Biochemist: A methionine sits between a leucine and an isoleucine along one face of the last helix of our target, the ATP synthase delta subunit from Bradymonadales.

The target sequence is: MAKVPVARRYARALLELATEAGKVDVLNTSLSWLGEAFAQSEELRQALLNPGVTLAERRRVIEALAAARGWDGLMRNFVMLLLDRDRLRYIEAIAEDFSAGVDMQAGRVRARVTSASPLDEGQIAEIKAALARKTGKEVLVETSVDESLIGGVVARVGGSIYDGSVRTRLKRMREAILNEV

The starting design, a 72-residue minibinder, is: MTPEQQAKFAYIQMLYPILDNILIYIGYLELKRMQSKDTSETDRLLAEANQNFRITKPELLREIDELLEMLN

How do they fit together?

Structural biologist: Every structure and binding outcome here comes from computation, with nothing measured. That methionine is the target's M173, flanked by L170 and I177, and both binder helices lie against this stretch. The binder's first helix also runs past the target's R9 and A13 toward F78 and L81.

Biochemist: Is the binder improved by Y16I, in its first helix?

Structural biologist: It appears not; predicted binding worsens. The tyrosine spans the target's M173, A176 and I177, whereas isoleucine reaches only M173. The binder's K57 also loses its hydrogen bond to the backbone of target L178. A short, branched side chain probably cannot cover this surface as the ring does, so Y16 stays.

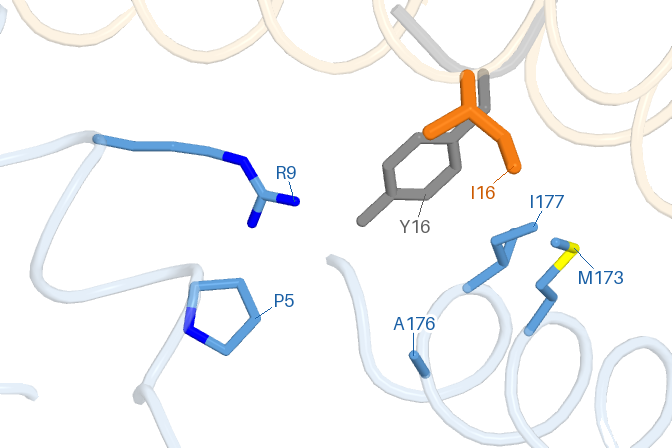
Y16I near the target's M173, A176 and I177, with the old side chain gray, the new one orange and target residues blue. Only one of the repeated predictions is pictured each time, with dashes for its possible hydrogen bonds; a bond that most other predictions lack is treated as absent in the text.

Biochemist: Should M34R go into the affinity-maturation round?

Structural biologist: It is optional; predicted binding seems unaffected. Methionine, in the first helix, rests against the target's N77. Arginine keeps that contact and adds a backbone hydrogen bond there, a contact with L81 and a salt bridge to D84. Exposed charge pairs often gain little over contact with water, which may apply here. The parent sequence keeps M34.

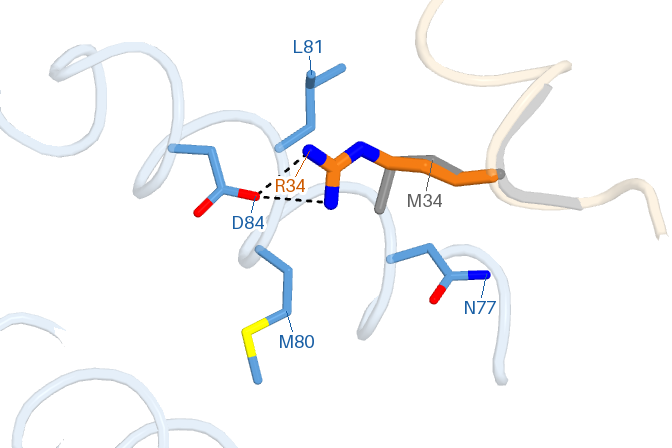
M34R beside the target's N77, L81 and D84.

Biochemist: Would L31A leave the binder holding the target any differently from the parent sequence?

Structural biologist: Yes, far more weakly, the prediction says. This first-helix leucine nestles among the target's L14, L17, F78 and L81. With alanine, the candidate has no reliable modelled placement on the target. I infer that a methyl group leaves this hydrophobic pocket mostly empty, and the mutation is dropped.

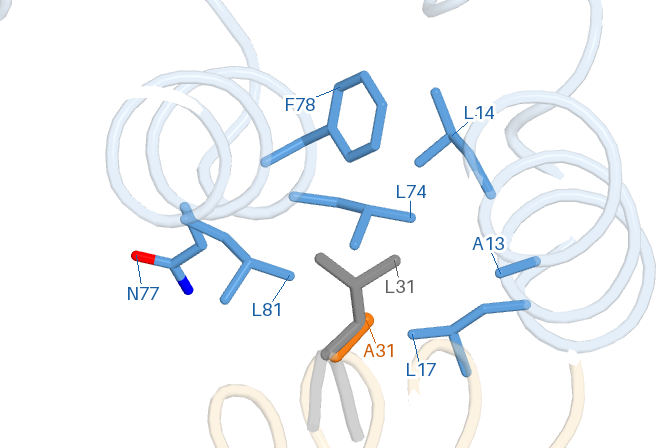
L31A, overlaid on the earlier design's pose, among the target's L14, L17, F78 and L81.

Biochemist: If you tried E30P next door, what would you anticipate?

Structural biologist: A steep decline in predicted binding. The glutamate lies against the target's L81 and forms a salt bridge with R85, while the proline candidate yields no trustworthy complex. Proline lacks the backbone amide hydrogen that a helix needs, so it probably distorts the first helix. E30 stays.

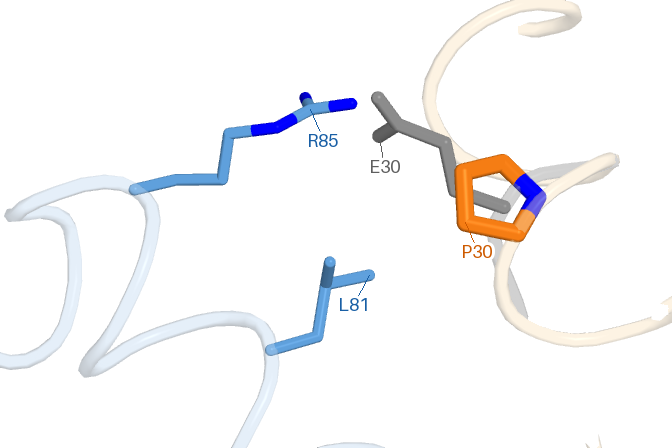
E30P with the target's L81 and R85.

Biochemist: Does L71M, at the end of the second helix, improve the binder?

Structural biologist: It appears not; predicted binding hardly changes. Leucine's backbone makes a hydrogen bond to the target's R167. Methionine preserves it and also touches D163, V166 and R167. Perhaps contacts so near a mobile chain end are too loose to matter. The parent sequence is unchanged.

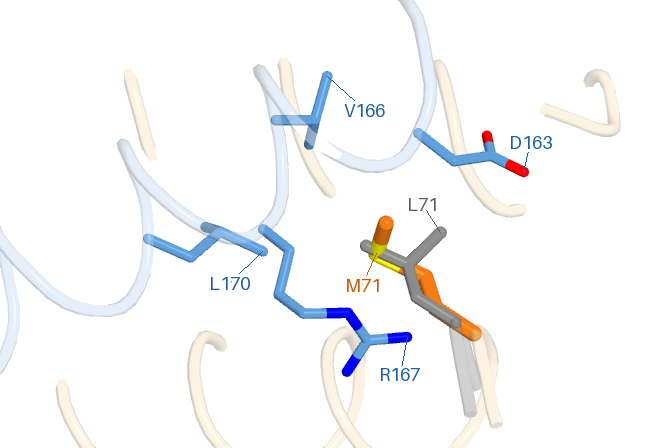
L71M near the target's D163, V166 and R167.

Biochemist: Does L23N belong in the affinity-maturation round?

Structural biologist: No; it is predicted to undermine binding severely. This first-helix leucine lies against the target's R9 and E180, and with asparagine no convincing bound arrangement emerges. Both target residues are charged, but their side chains have hydrocarbon stems that leucine can cover. Asparagine is polar and less suited to a helix, and either property could be responsible.

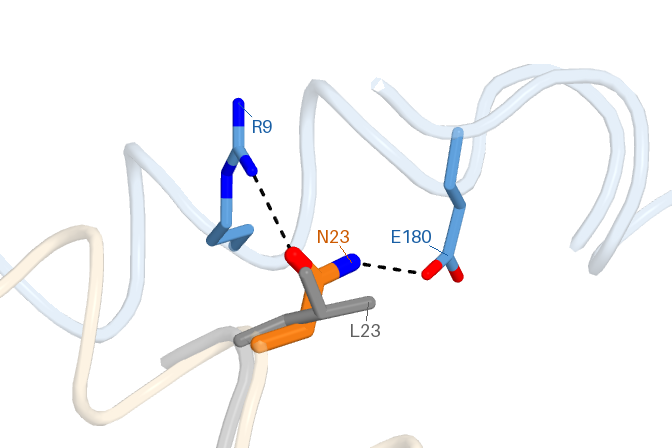
L23N with the target's R9 and E180.

Biochemist: Would E30W make the binder behave any differently from the parent sequence?

Structural biologist: No, essentially no differently in predicted binding. Tryptophan gives up the salt bridge to the target's R85, but rests against that arginine and L81. So the charge pair looks replaceable, which supports blaming the backbone for proline's result. The glutamate remains.

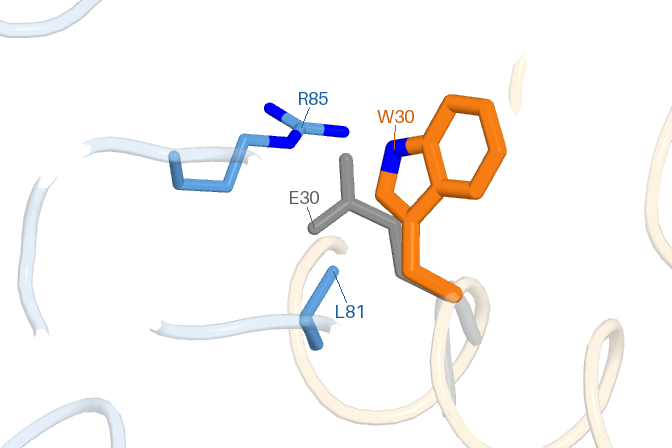
E30W beside the target's L81 and R85.

Biochemist: What would you anticipate from Y28K, also in the first helix?

Structural biologist: Essentially no change in computed binding. Tyrosine covers the target's A13, E16, L17 and E20, with a hydrogen bond to E20. Lysine loses A13 but forms salt bridges with both glutamates, while the binder's Q35 lets go of target L74 and N77. The gains and losses may cancel, and Y28 stays.

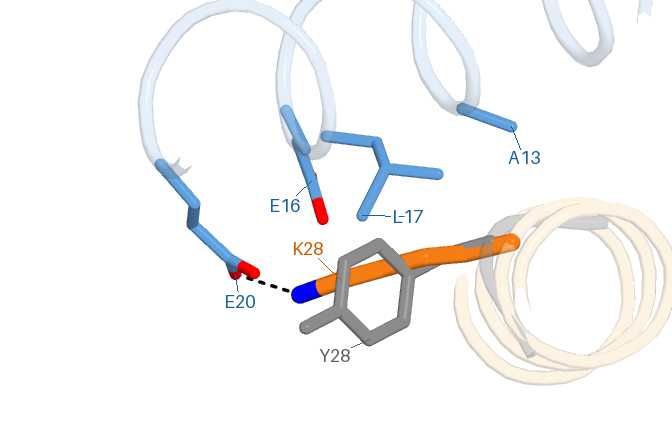
Y28K facing the target's A13, E16, L17 and E20.

Biochemist: Is the binder improved by L60F, in the second helix?

Structural biologist: It appears so; predicted binding strengthens. Leucine touches the target's I177, and phenylalanine extends to M173 as well. Nearby, the binder's I12 gains contact with M173, and its F53 and K57 with I177, though its L61 loses I177. The ring seems to fill out the hydrophobic layer against this target helix. This candidate becomes the parent sequence.

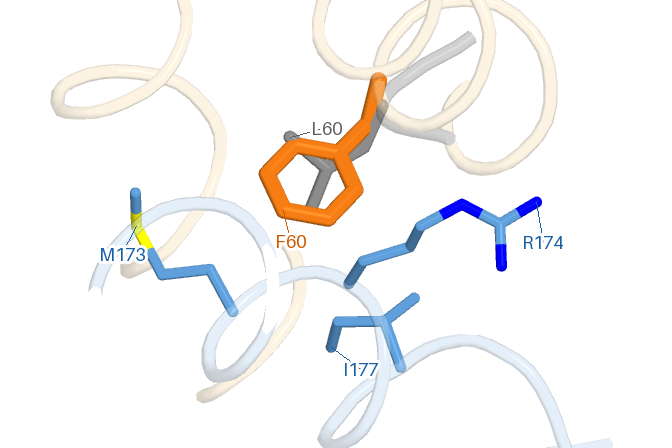
L60F near the target's M173, R174 and I177.

Biochemist: Should N72E go forward for affinity maturation?

Structural biologist: It is optional; binding seems unaffected in the prediction. In the current parent sequence, this terminal asparagine makes a hydrogen bond to the target's R167. Glutamate only grazes that arginine, despite the opposite charge. The flexible tail probably contributes little, and N72 is kept.

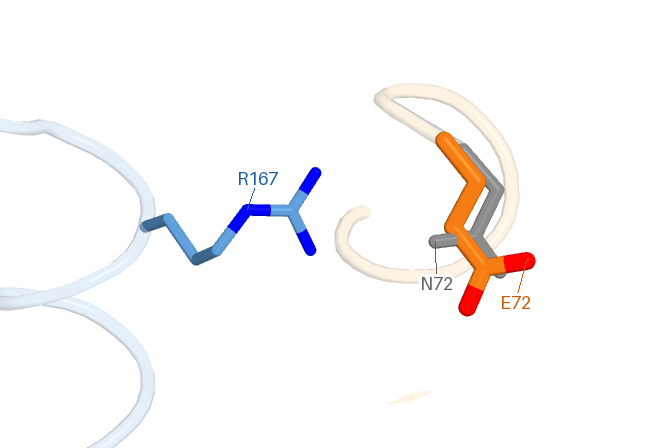
N72E beside the target's R167.

Biochemist: Would F60M alter how the binder holds the target?

Structural biologist: Yes, it is predicted to bind more weakly. Methionine still touches the target's M173 and I177. Elsewhere, the binder's L61 gains target R174 and its M1 loses V166, so the contacts offer no clear explanation. A broad, rigid ring may fit better than either methionine or leucine. F60 stays.

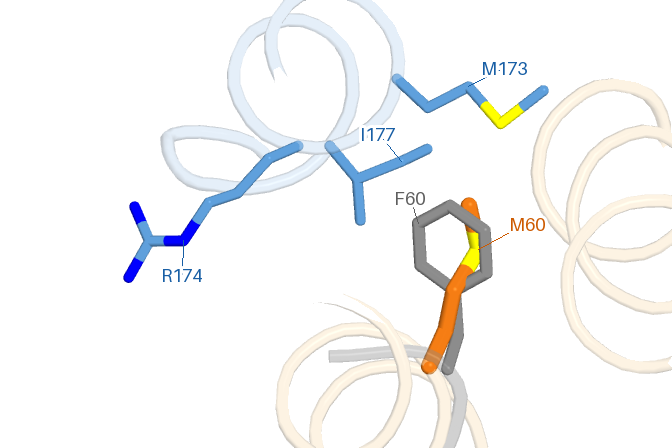
F60M near the target's M173, R174 and I177.

Biochemist: If you tried G27I, in the middle of the first helix, what would you expect?

Structural biologist: A large improvement in predicted binding. Glycine scarcely reaches the target's A13 and L81, whereas isoleucine settles against R9, Y10 and A13. The binder's Y28 gives up A13 and its L31 gives up L17, apparently at little cost. Isoleucine likely fills a gap, and replacing flexible glycine may also steady the helix. The parent sequence now carries G27I/L60F.

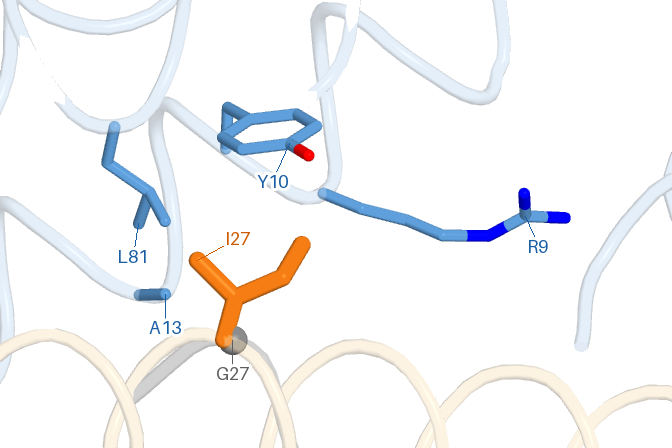
G27I among the target's R9, Y10, A13 and L81.

Biochemist: Is that binder improved by L31F?

Structural biologist: It appears not; modelled binding worsens. Phenylalanine keeps the target's F78 and L81 and picks up L17, L74 and N77, but loses L14. The binder's Q35 also parts from L74 and N77, and its E30 from L81. Taken with the alanine result, this suggests a pocket sized for leucine, where a ring displaces its neighbours. L31 stays.

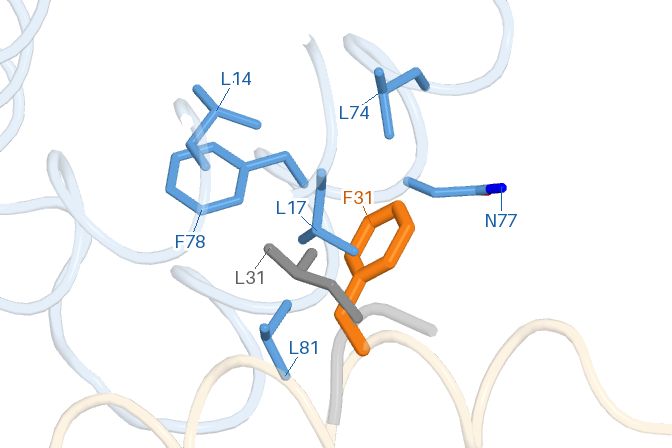
L31F among the target's L14, L17, L74, N77, F78 and L81.

Biochemist: Is F9Y worth taking into affinity maturation?

Structural biologist: It is optional; predicted binding is about the same. Early in the first helix, phenylalanine meets the target's V166, R169 and L170. Tyrosine retains V166 and L170 but loses R169. Either ring seems to cover the hydrophobic pair adequately, with no evident benefit from the hydroxyl. The parent sequence keeps F9.

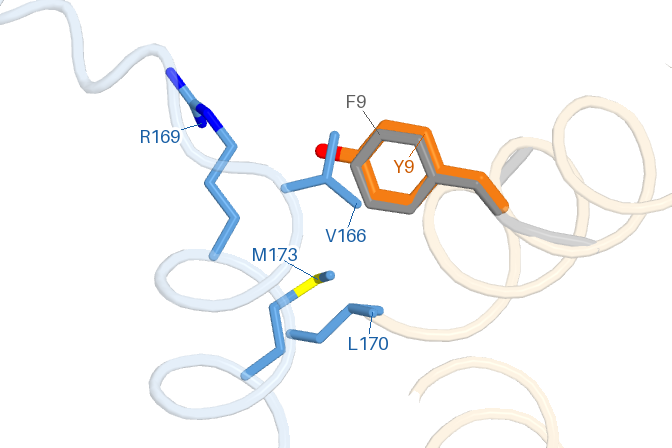
F9Y near the target's V166, R169 and L170.

Biochemist: Would N72Q behave any differently from the parent sequence?

Structural biologist: No, its computed binding is essentially the same. Like glutamate, glutamine loses the hydrogen bond to the target's R167 and merely brushes it. That bond therefore looks dispensable, though the asparagine remains.

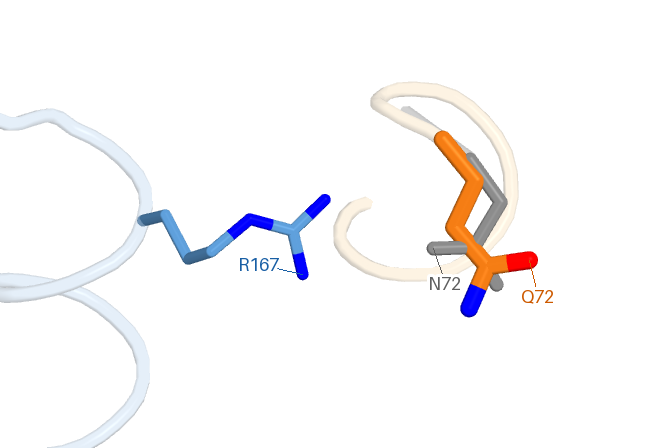
N72Q beside the target's R167.

Biochemist: What outcome would you anticipate for L67F, in the second helix?

Structural biologist: Essentially no change in predicted binding. Leucine touches the target's L170, and phenylalanine adds V166. Meanwhile the binder's F9 loses target R169 and its I12 loses M173. The added bulk seems simply to redistribute the packing, so it is not carried forward.

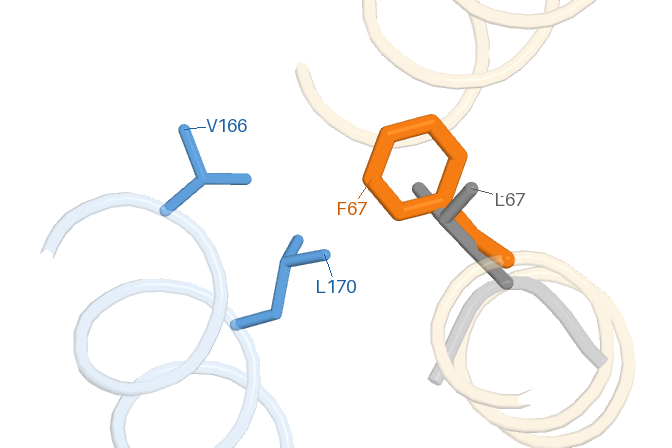
L67F against the target's V166 and L170.

Biochemist: Which design comes out best overall?

Structural biologist: The G27I/L60F candidate, which has a confidently modelled interface and is predicted to bind far better than the starting design.

Its sequence is: MTPEQQAKFAYIQMLYPILDNILIYIIYLELKRMQSKDTSETDRLLAEANQNFRITKPEFLREIDELLEMLN

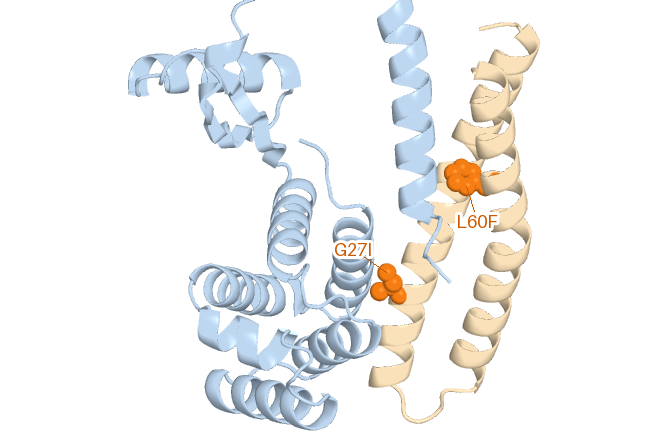
The whole final complex, with the target pale blue, the binder pale orange and the side chains that differ from the start as orange spheres.

Biochemist: So what does this target want from a binder?

Structural biologist: The predictions favor well-fitted hydrophobic side chains in two regions. Along the binder's first helix, they favor L23 against the target's R9 and E180, I27 against R9, Y10 and A13, and L31 in the pocket formed by L14, F78 and L81. Over the target's M173 and I177, they favor aromatic rings at binder positions 16 and 60.

Binder positions 9, 28, 34, 67, 71 and 72 tolerate the mutations tried, as position 30 tolerates tryptophan, but extra salt bridges or contacts there bring no predicted gain. The models argue against proline at 30, asparagine at 23, leaving glycine at 27, shrinking or enlarging the leucine at 31, and trading the rings at 16 and 60 for the smaller side chains tried.